Nanobody variants against an Acetobacterium DUF4258 protein

The target is a DUF4258 domain-containing protein from Acetobacterium.

Target sequence: MKIEDLRGLYEKDVVFFTQHVIERCKQRNIRPKHIRIAVMSGSIIEDYPDDFLTPSCLILGYIAPDTPLHIVIASNGESAKIVTAYYPDPDKWMSDMKTRKEFEQ

Starting nanobody, numbered sequentially rather than by an antibody scheme: EVQLLESGGGEVQPGGSLRLSCAASGFTFSLVWMSWYRQAPGKQREWVSVINFDGDTRYAESVKGRFTISRDNAKNTLYLQMSSLRAEDTAVYYCAKRDIDTGDRELYWGQGTLVTVKP

All structures and binding effects described here are computed, and none is measured.

Round 1. Problem: The binder's Gly103, in CDR3, makes a backbone hydrogen bond to target Arg100. Is Gly103 to Ser predicted to improve on the starting design? Solution: No, it is a step backward. The variant has no reliable modelled pose, so its contacts cannot explain the result. The loop may need glycine's small size or backbone freedom here.

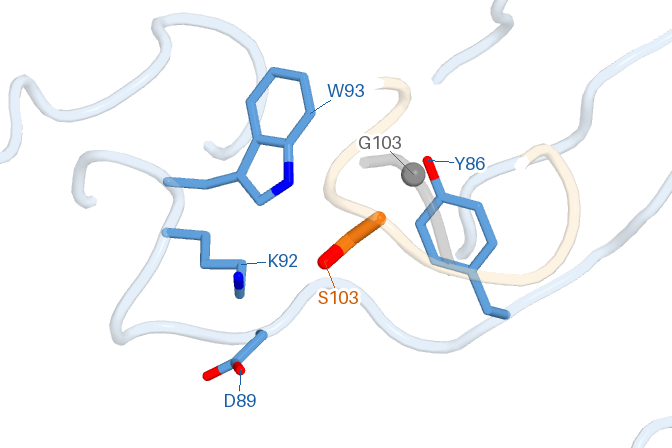
Gly103 to Ser, with the old residue in gray, the new side chain in orange, and target Tyr86, Asp89, Lys92 and Trp93 in blue. In every panel, a dashed line is a polar contact in that particular model; the discussion ignores those that don't recur across predictions.

Round 2. Problem: Arg58, in the binder's CDR2, rests against the target's loop residues Phe52 and Leu53. Does Arg58 to Gly impair predicted binding? Solution: No, it improves it, and this variant becomes the parent sequence. Gly58 only grazes those residues, while binder Trp33 gains contact with target Asp51 and binder Phe53 with target Val83. Removing a long, charged side chain may let the binder settle better against this hydrophobic loop, even though binder Arg105 now lies near the like-charged target Arg100.

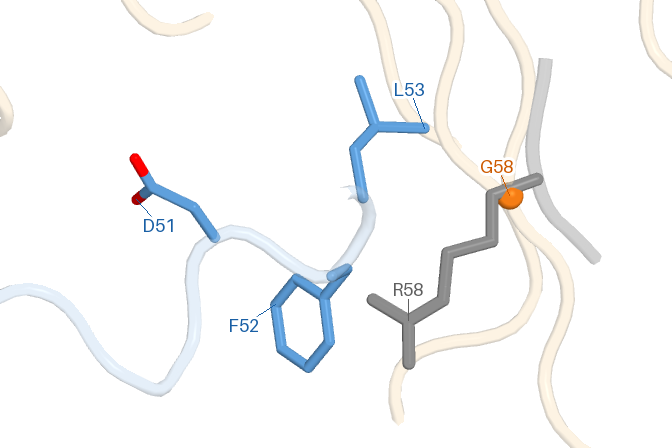
Arg58 to Gly, with target Asp51, Phe52 and Leu53.

Round 3. Problem: The binder's Asp101, in CDR3, forms salt bridges with the target's helical Arg24 and Arg28, a backbone hydrogen bond to Arg28 and a hydrogen bond to target Thr84. Does the Asp101 to Gln variant lose predicted affinity? Solution: Yes, a great deal, and no dependable pose emerges. Glutamine is longer and neutral, so it probably cannot replace a carboxylate held by arginines.

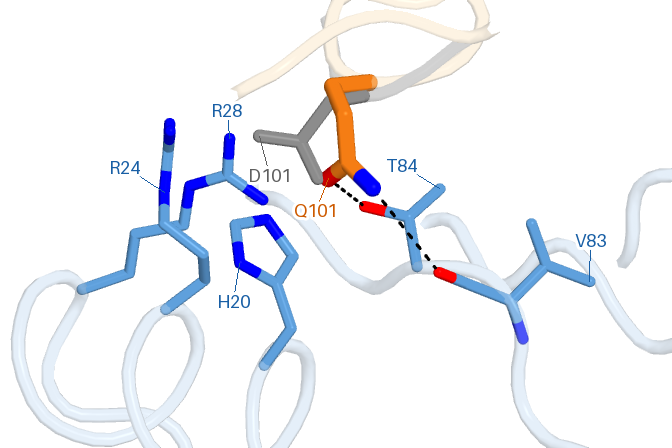
Asp101 to Gln, with target His20, Arg24, Arg28, Val83 and Thr84.

Round 4. Problem: With Gly58 in place, binder Gly103 still makes its backbone hydrogen bond to target Arg100. Is Gly103 to Ser predicted to be an improvement in this setting? Solution: No, it is a large step backward, and the binder's placement is again uncertain. The change in CDR2 apparently does nothing to ease the need for glycine in CDR3.

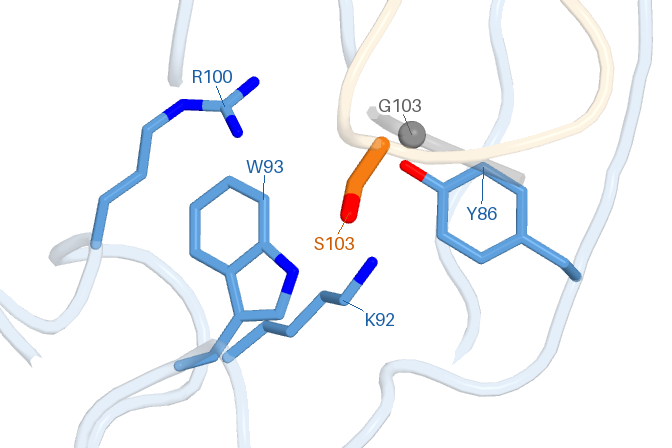
Gly103 to Ser, with target Tyr86, Lys92, Trp93 and Arg100.

Round 5. Problem: Binder Asp101 engages target Arg24, Arg28 and Thr84. Does Asp101 to Gly impair modelled binding? Solution: Yes, severely, and the complex takes no well-defined arrangement. Glycine has no side chain to pair with the arginines, and its flexibility may also loosen the loop.

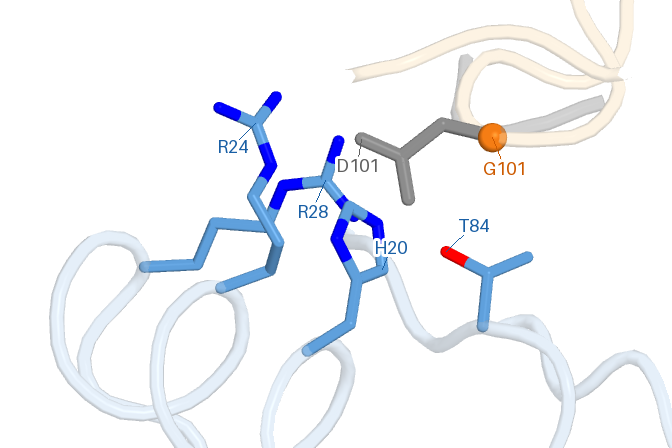
Asp101 to Gly, with target His20, Arg24, Arg28 and Thr84.

Round 6. Problem: Asp54, in the binder's CDR2, lies against target Thr18 and hydrogen-bonds to it. Does the Asp54 to Thr variant lose computed affinity? Solution: Yes, it does. Thr54 keeps the contact but not the hydrogen bond. Binder Trp33 also shifts from target Asp51 and Leu53 to Phe52, and binder Asp101 stops packing against target Arg24. The lost bond may help keep the wider interface aligned.

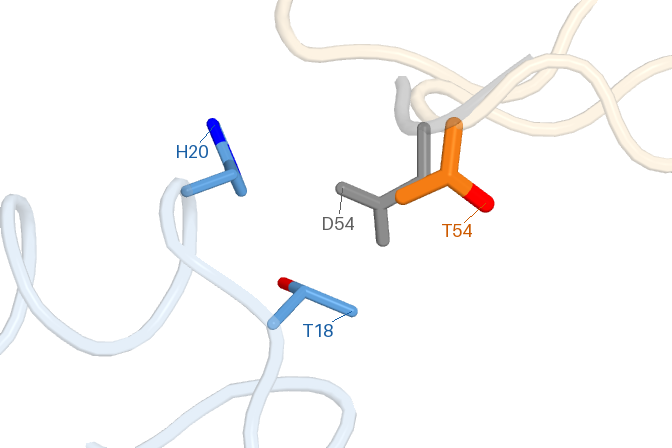
Asp54 to Thr, with target Thr18 and His20.

Round 7. Problem: Binder Asp101 pairs its negative charge with target Arg24 and Arg28. Is Asp101 to Glu predicted to improve on the parent sequence? Solution: No, it is a step backward, with no trustworthy pose. The setback is smaller than with glutamine or glycine, which suggests that the charge helps but that aspartate's shorter reach matters too.

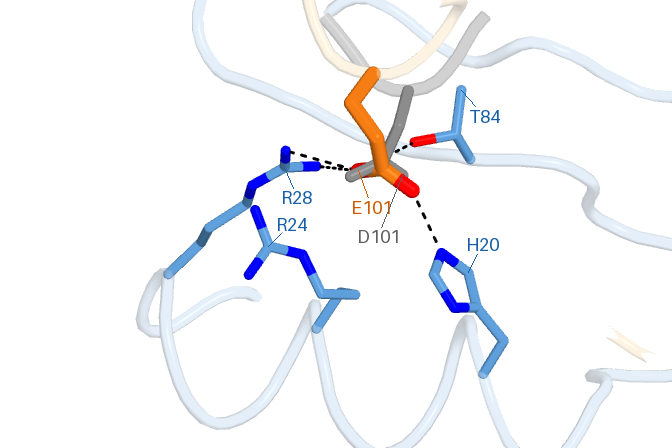
Asp101 to Glu, with target His20, Arg24, Arg28 and Thr84.

Round 8. Problem: Asp56, in the binder's CDR2, sits against target Leu53. Does Asp56 to Gly impair predicted binding? Solution: Yes, it is impaired. Gly56 hardly reaches Leu53, binder Trp33 trades target Asp51 and Leu53 for Phe52, and binder Asp101 loses its salt bridge to target Arg28. A side chain at position 56 seems to help support the binder's orientation.

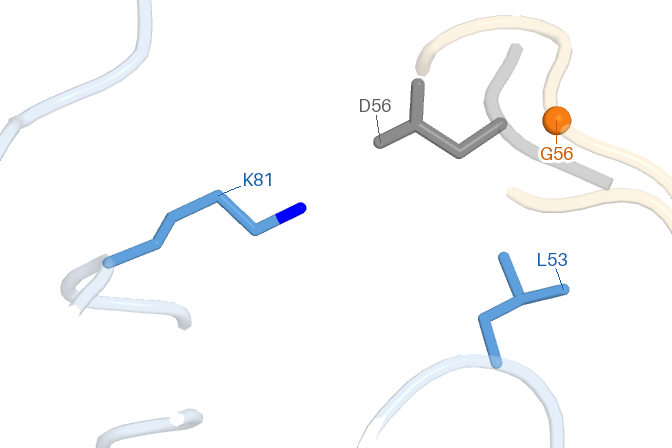
Asp56 to Gly, with target Leu53 and Lys81.

Round 9. Problem: Leu31, in the binder's CDR1, leans on target Arg24. Does the Leu31 to Gln variant lose expected affinity? Solution: No, it is roughly preserved, and the parent sequence stays as it is. Gln31 only brushes target His20 and Arg24, while binder Asp54 gains a hydrogen bond to the backbone of His20 and binder Asp101 packs against that histidine. Either the leucine contributes little or these gains offset its loss.

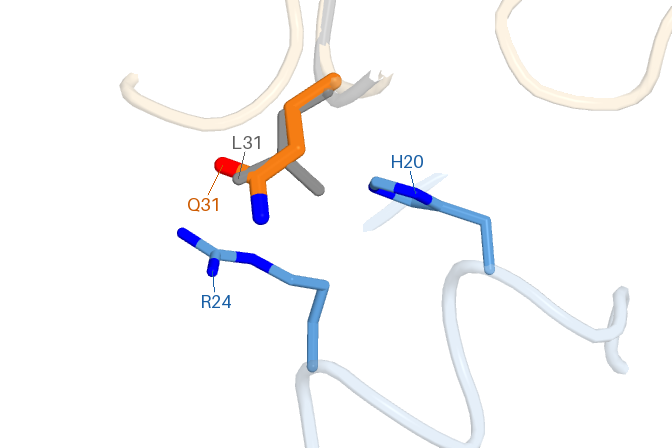
Leu31 to Gln, with target His20 and Arg24.

Round 10. Problem: Binder Asp56 contacts target Leu53, while binder Arg98, in CDR3, only skims target Asp51. Is Asp56 to Glu together with Arg98 to Gln predicted to be an improvement? Solution: Yes, and both enter the parent sequence. Glu56 forms a salt bridge with target Lys81, and Gln98 has no lasting target contact. Binder Trp33 leaves target Asp51, and binder Arg105 is no longer close to target Arg100. Glutamate's longer reach and reduced charge repulsion could both help, but neither substitution can be credited alone.

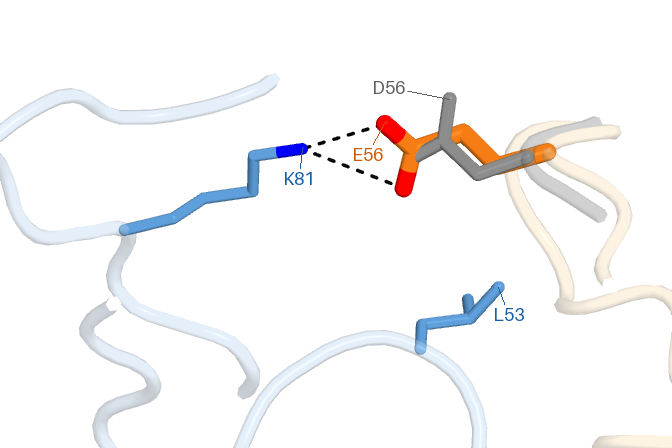
Asp56 to Glu, with target Leu53 and Lys81.

Round 11. Problem: Binder Phe53, in CDR2, packs against target His20 and Val83, and binder Asp101 now bonds with target His20 as well as Arg24, Arg28 and Thr84. Does Phe53 to Val combined with Asp101 to Ile impair computed binding? Solution: Yes, greatly, and no credible pose is found. Losing the aspartate could be enough, judging by earlier rounds, but the share due to the smaller residue at position 53 is unknown.

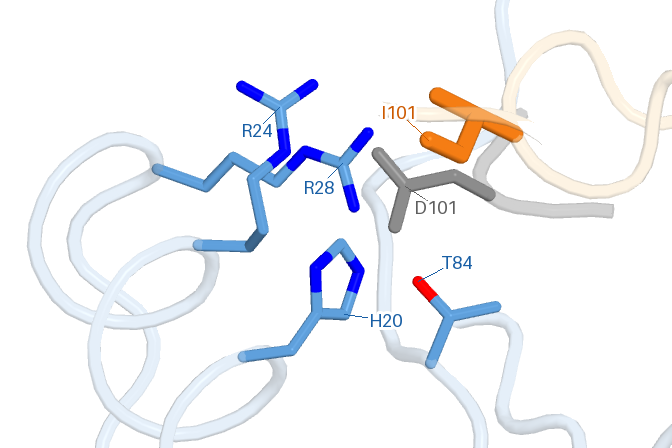
Asp101 to Ile, laid onto the earlier design's pose, with target His20, Arg24, Arg28 and Thr84.

Round 12. Problem: Arg105, in the binder's CDR3, lies against target Tyr48 and forms a salt bridge with target Asp51. Does the Arg105 to Trp variant lose predicted affinity? Solution: Yes, the loss is large, and the binding geometry is unresolved. Tryptophan cannot supply the positive charge, and its rigid rings may fit poorly where a flexible chain lies.

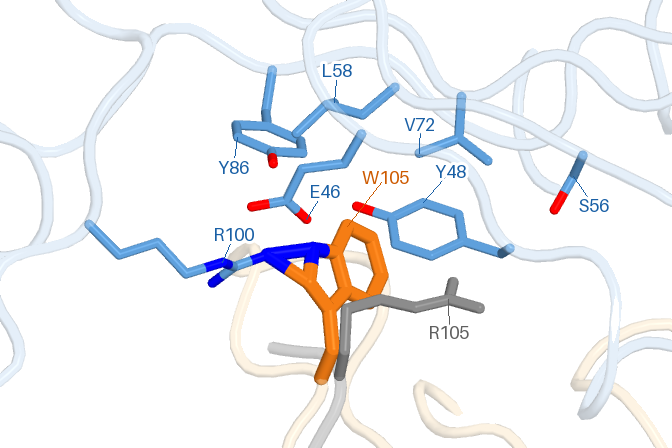
Arg105 to Trp, with target residues including Glu46, Tyr48, Tyr86 and Arg100.

Round 13. Problem: Binder Phe53 touches target His20 and Val83, and binder Arg105 engages target Tyr48 and Asp51. Is Phe53 to Trp with Arg105 to His predicted to improve on the parent sequence? Solution: No, it is a step backward. Trp53 keeps the same partners, and His105 packs against and hydrogen-bonds to Tyr48, but the salt bridge to Asp51 is gone. Binder Asp54 also loses its packing against target Thr18. The missing charge pair is a plausible cause, though the effects of the two substitutions cannot be separated.

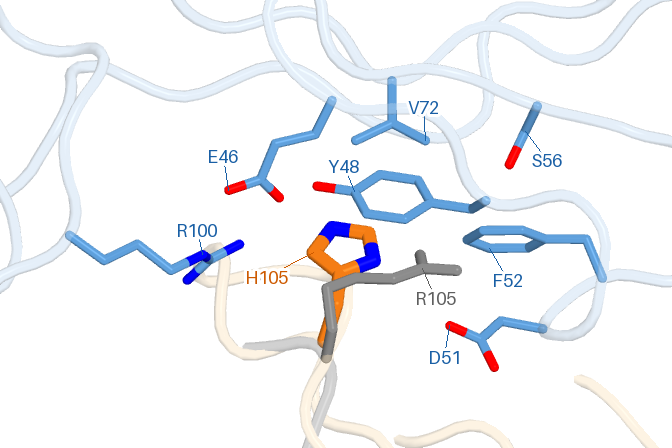
Arg105 to His, with target residues including Tyr48, Asp51, Phe52 and Arg100.

Round 14. Problem: Binder Gln98 has no consistent partner on the target. Does Gln98 to Phe impair modelled binding? Solution: Yes, it does. Phe98 and binder Trp33 both gain contact with target Phe52, while binder Asp54 no longer packs against target Thr18. The added ring may nudge the binder out of its preferred position, costing more than the new packing returns.

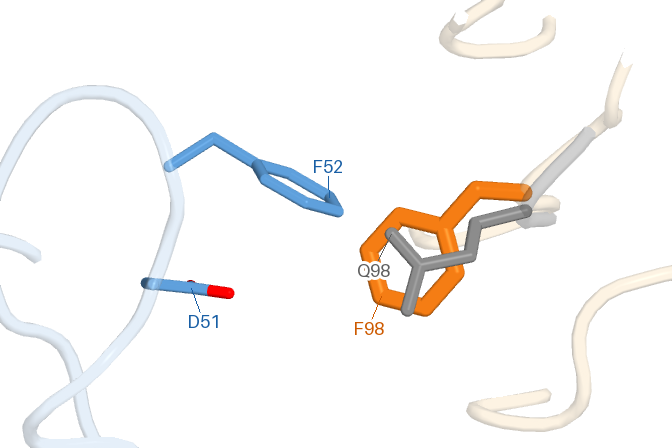
Gln98 to Phe, with target Asp51 and Phe52.

Round 15. Problem: Binder Asp54 touches and hydrogen-bonds to target Thr18. Does the Asp54 to Met variant lose computed affinity? Solution: Yes, it does. Met54 spreads across target Thr18, His20 and Lys81 but makes no hydrogen bond. As with threonine, the result suggests that packing cannot stand in for aspartate's polar interaction here.

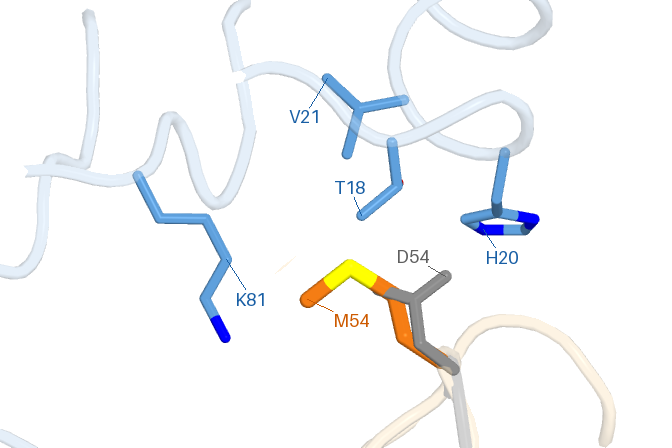
Asp54 to Met, with target Thr18, His20, Val21 and Lys81.

Round 16. Problem: Binder Gly103 holds target Arg100 through a backbone hydrogen bond. Is Gly103 to Tyr predicted to be an improvement? Solution: No, it is a large step backward, leaving no reliable pose to inspect. Since both small serine and bulky tyrosine fare poorly, this part of the loop may have little tolerance for any side chain.

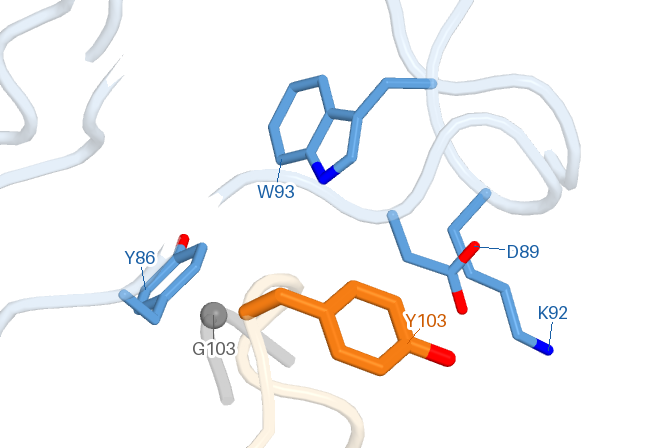
Gly103 to Tyr, with target Tyr86, Asp89, Lys92 and Trp93.

Round 17. Problem: Ser35, in the binder's CDR1, makes only glancing contact with target Phe52. Does Ser35 to Tyr impair predicted binding? Solution: No, it improves it, and the substitution is kept. Tyr35 packs against Phe52, probably filling space that serine leaves open. Unlike the ring tried at binder position 98, it reaches this residue with no contacts lost elsewhere.

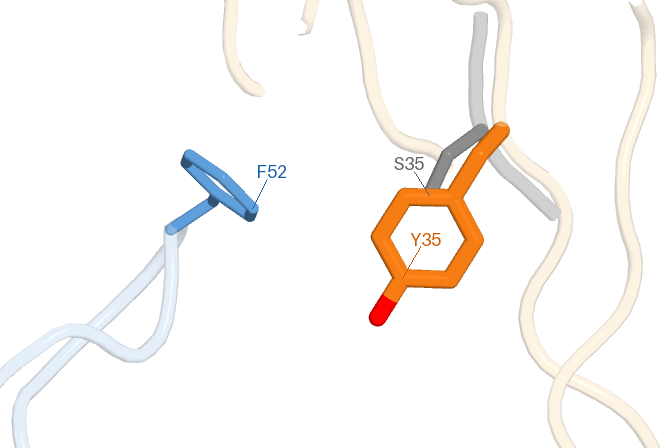
Ser35 to Tyr, with target Phe52.

The best design overall carries Ser35 to Tyr, Asp56 to Glu, Arg58 to Gly and Arg98 to Gln. It is predicted to bind far better than the starting design, and its interface is modelled with confidence.

Final sequence: EVQLLESGGGEVQPGGSLRLSCAASGFTFSLVWMYWYRQAPGKQREWVSVINFDGETGYAESVKGRFTISRDNAKNTLYLQMSSLRAEDTAVYYCAKQDIDTGDRELYWGQGTLVTVKP

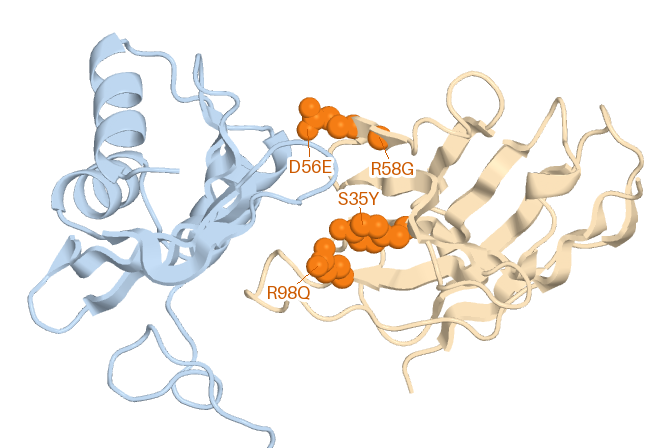
The whole final complex, with the target in pale blue, the binder in pale orange and the side chains that differ from the start as orange spheres.

Against this target, the predictions favor a binder with precisely placed polar groups. In CDR3, they call for a short acid, Asp101, facing target Arg24 and Arg28, for Gly103 with its backbone bond to target Arg100, and for a long positive side chain, Arg105, against target Tyr48 and Asp51. In CDR2, they favor Asp54 hydrogen-bonded to target Thr18. Binder Glu56, reaching target Lys81, is favored in combination with a neutral Gln98.

The favored designs also cover the target's hydrophobic loop, with binder Tyr35 and Trp47 against target Phe52, and binder Trp33, Val50 and Asn52 against target Leu53. Next to that loop, glycine does better than arginine at binder position 58. Binder Phe53 lays an aromatic ring against target His20 and Val83, although its contribution is never tested alone, and binder position 31 accepts either leucine or glutamine.

The predictions argue against replacing the binder's Asp101, even with glutamate, adding a side chain at 103, removing the one at 56, placing a bulky ring at 98 or 105, or trading the hydrogen bond at 54 for packing. Added bulk appears useful where it fills a gap and leaves the existing contacts in place.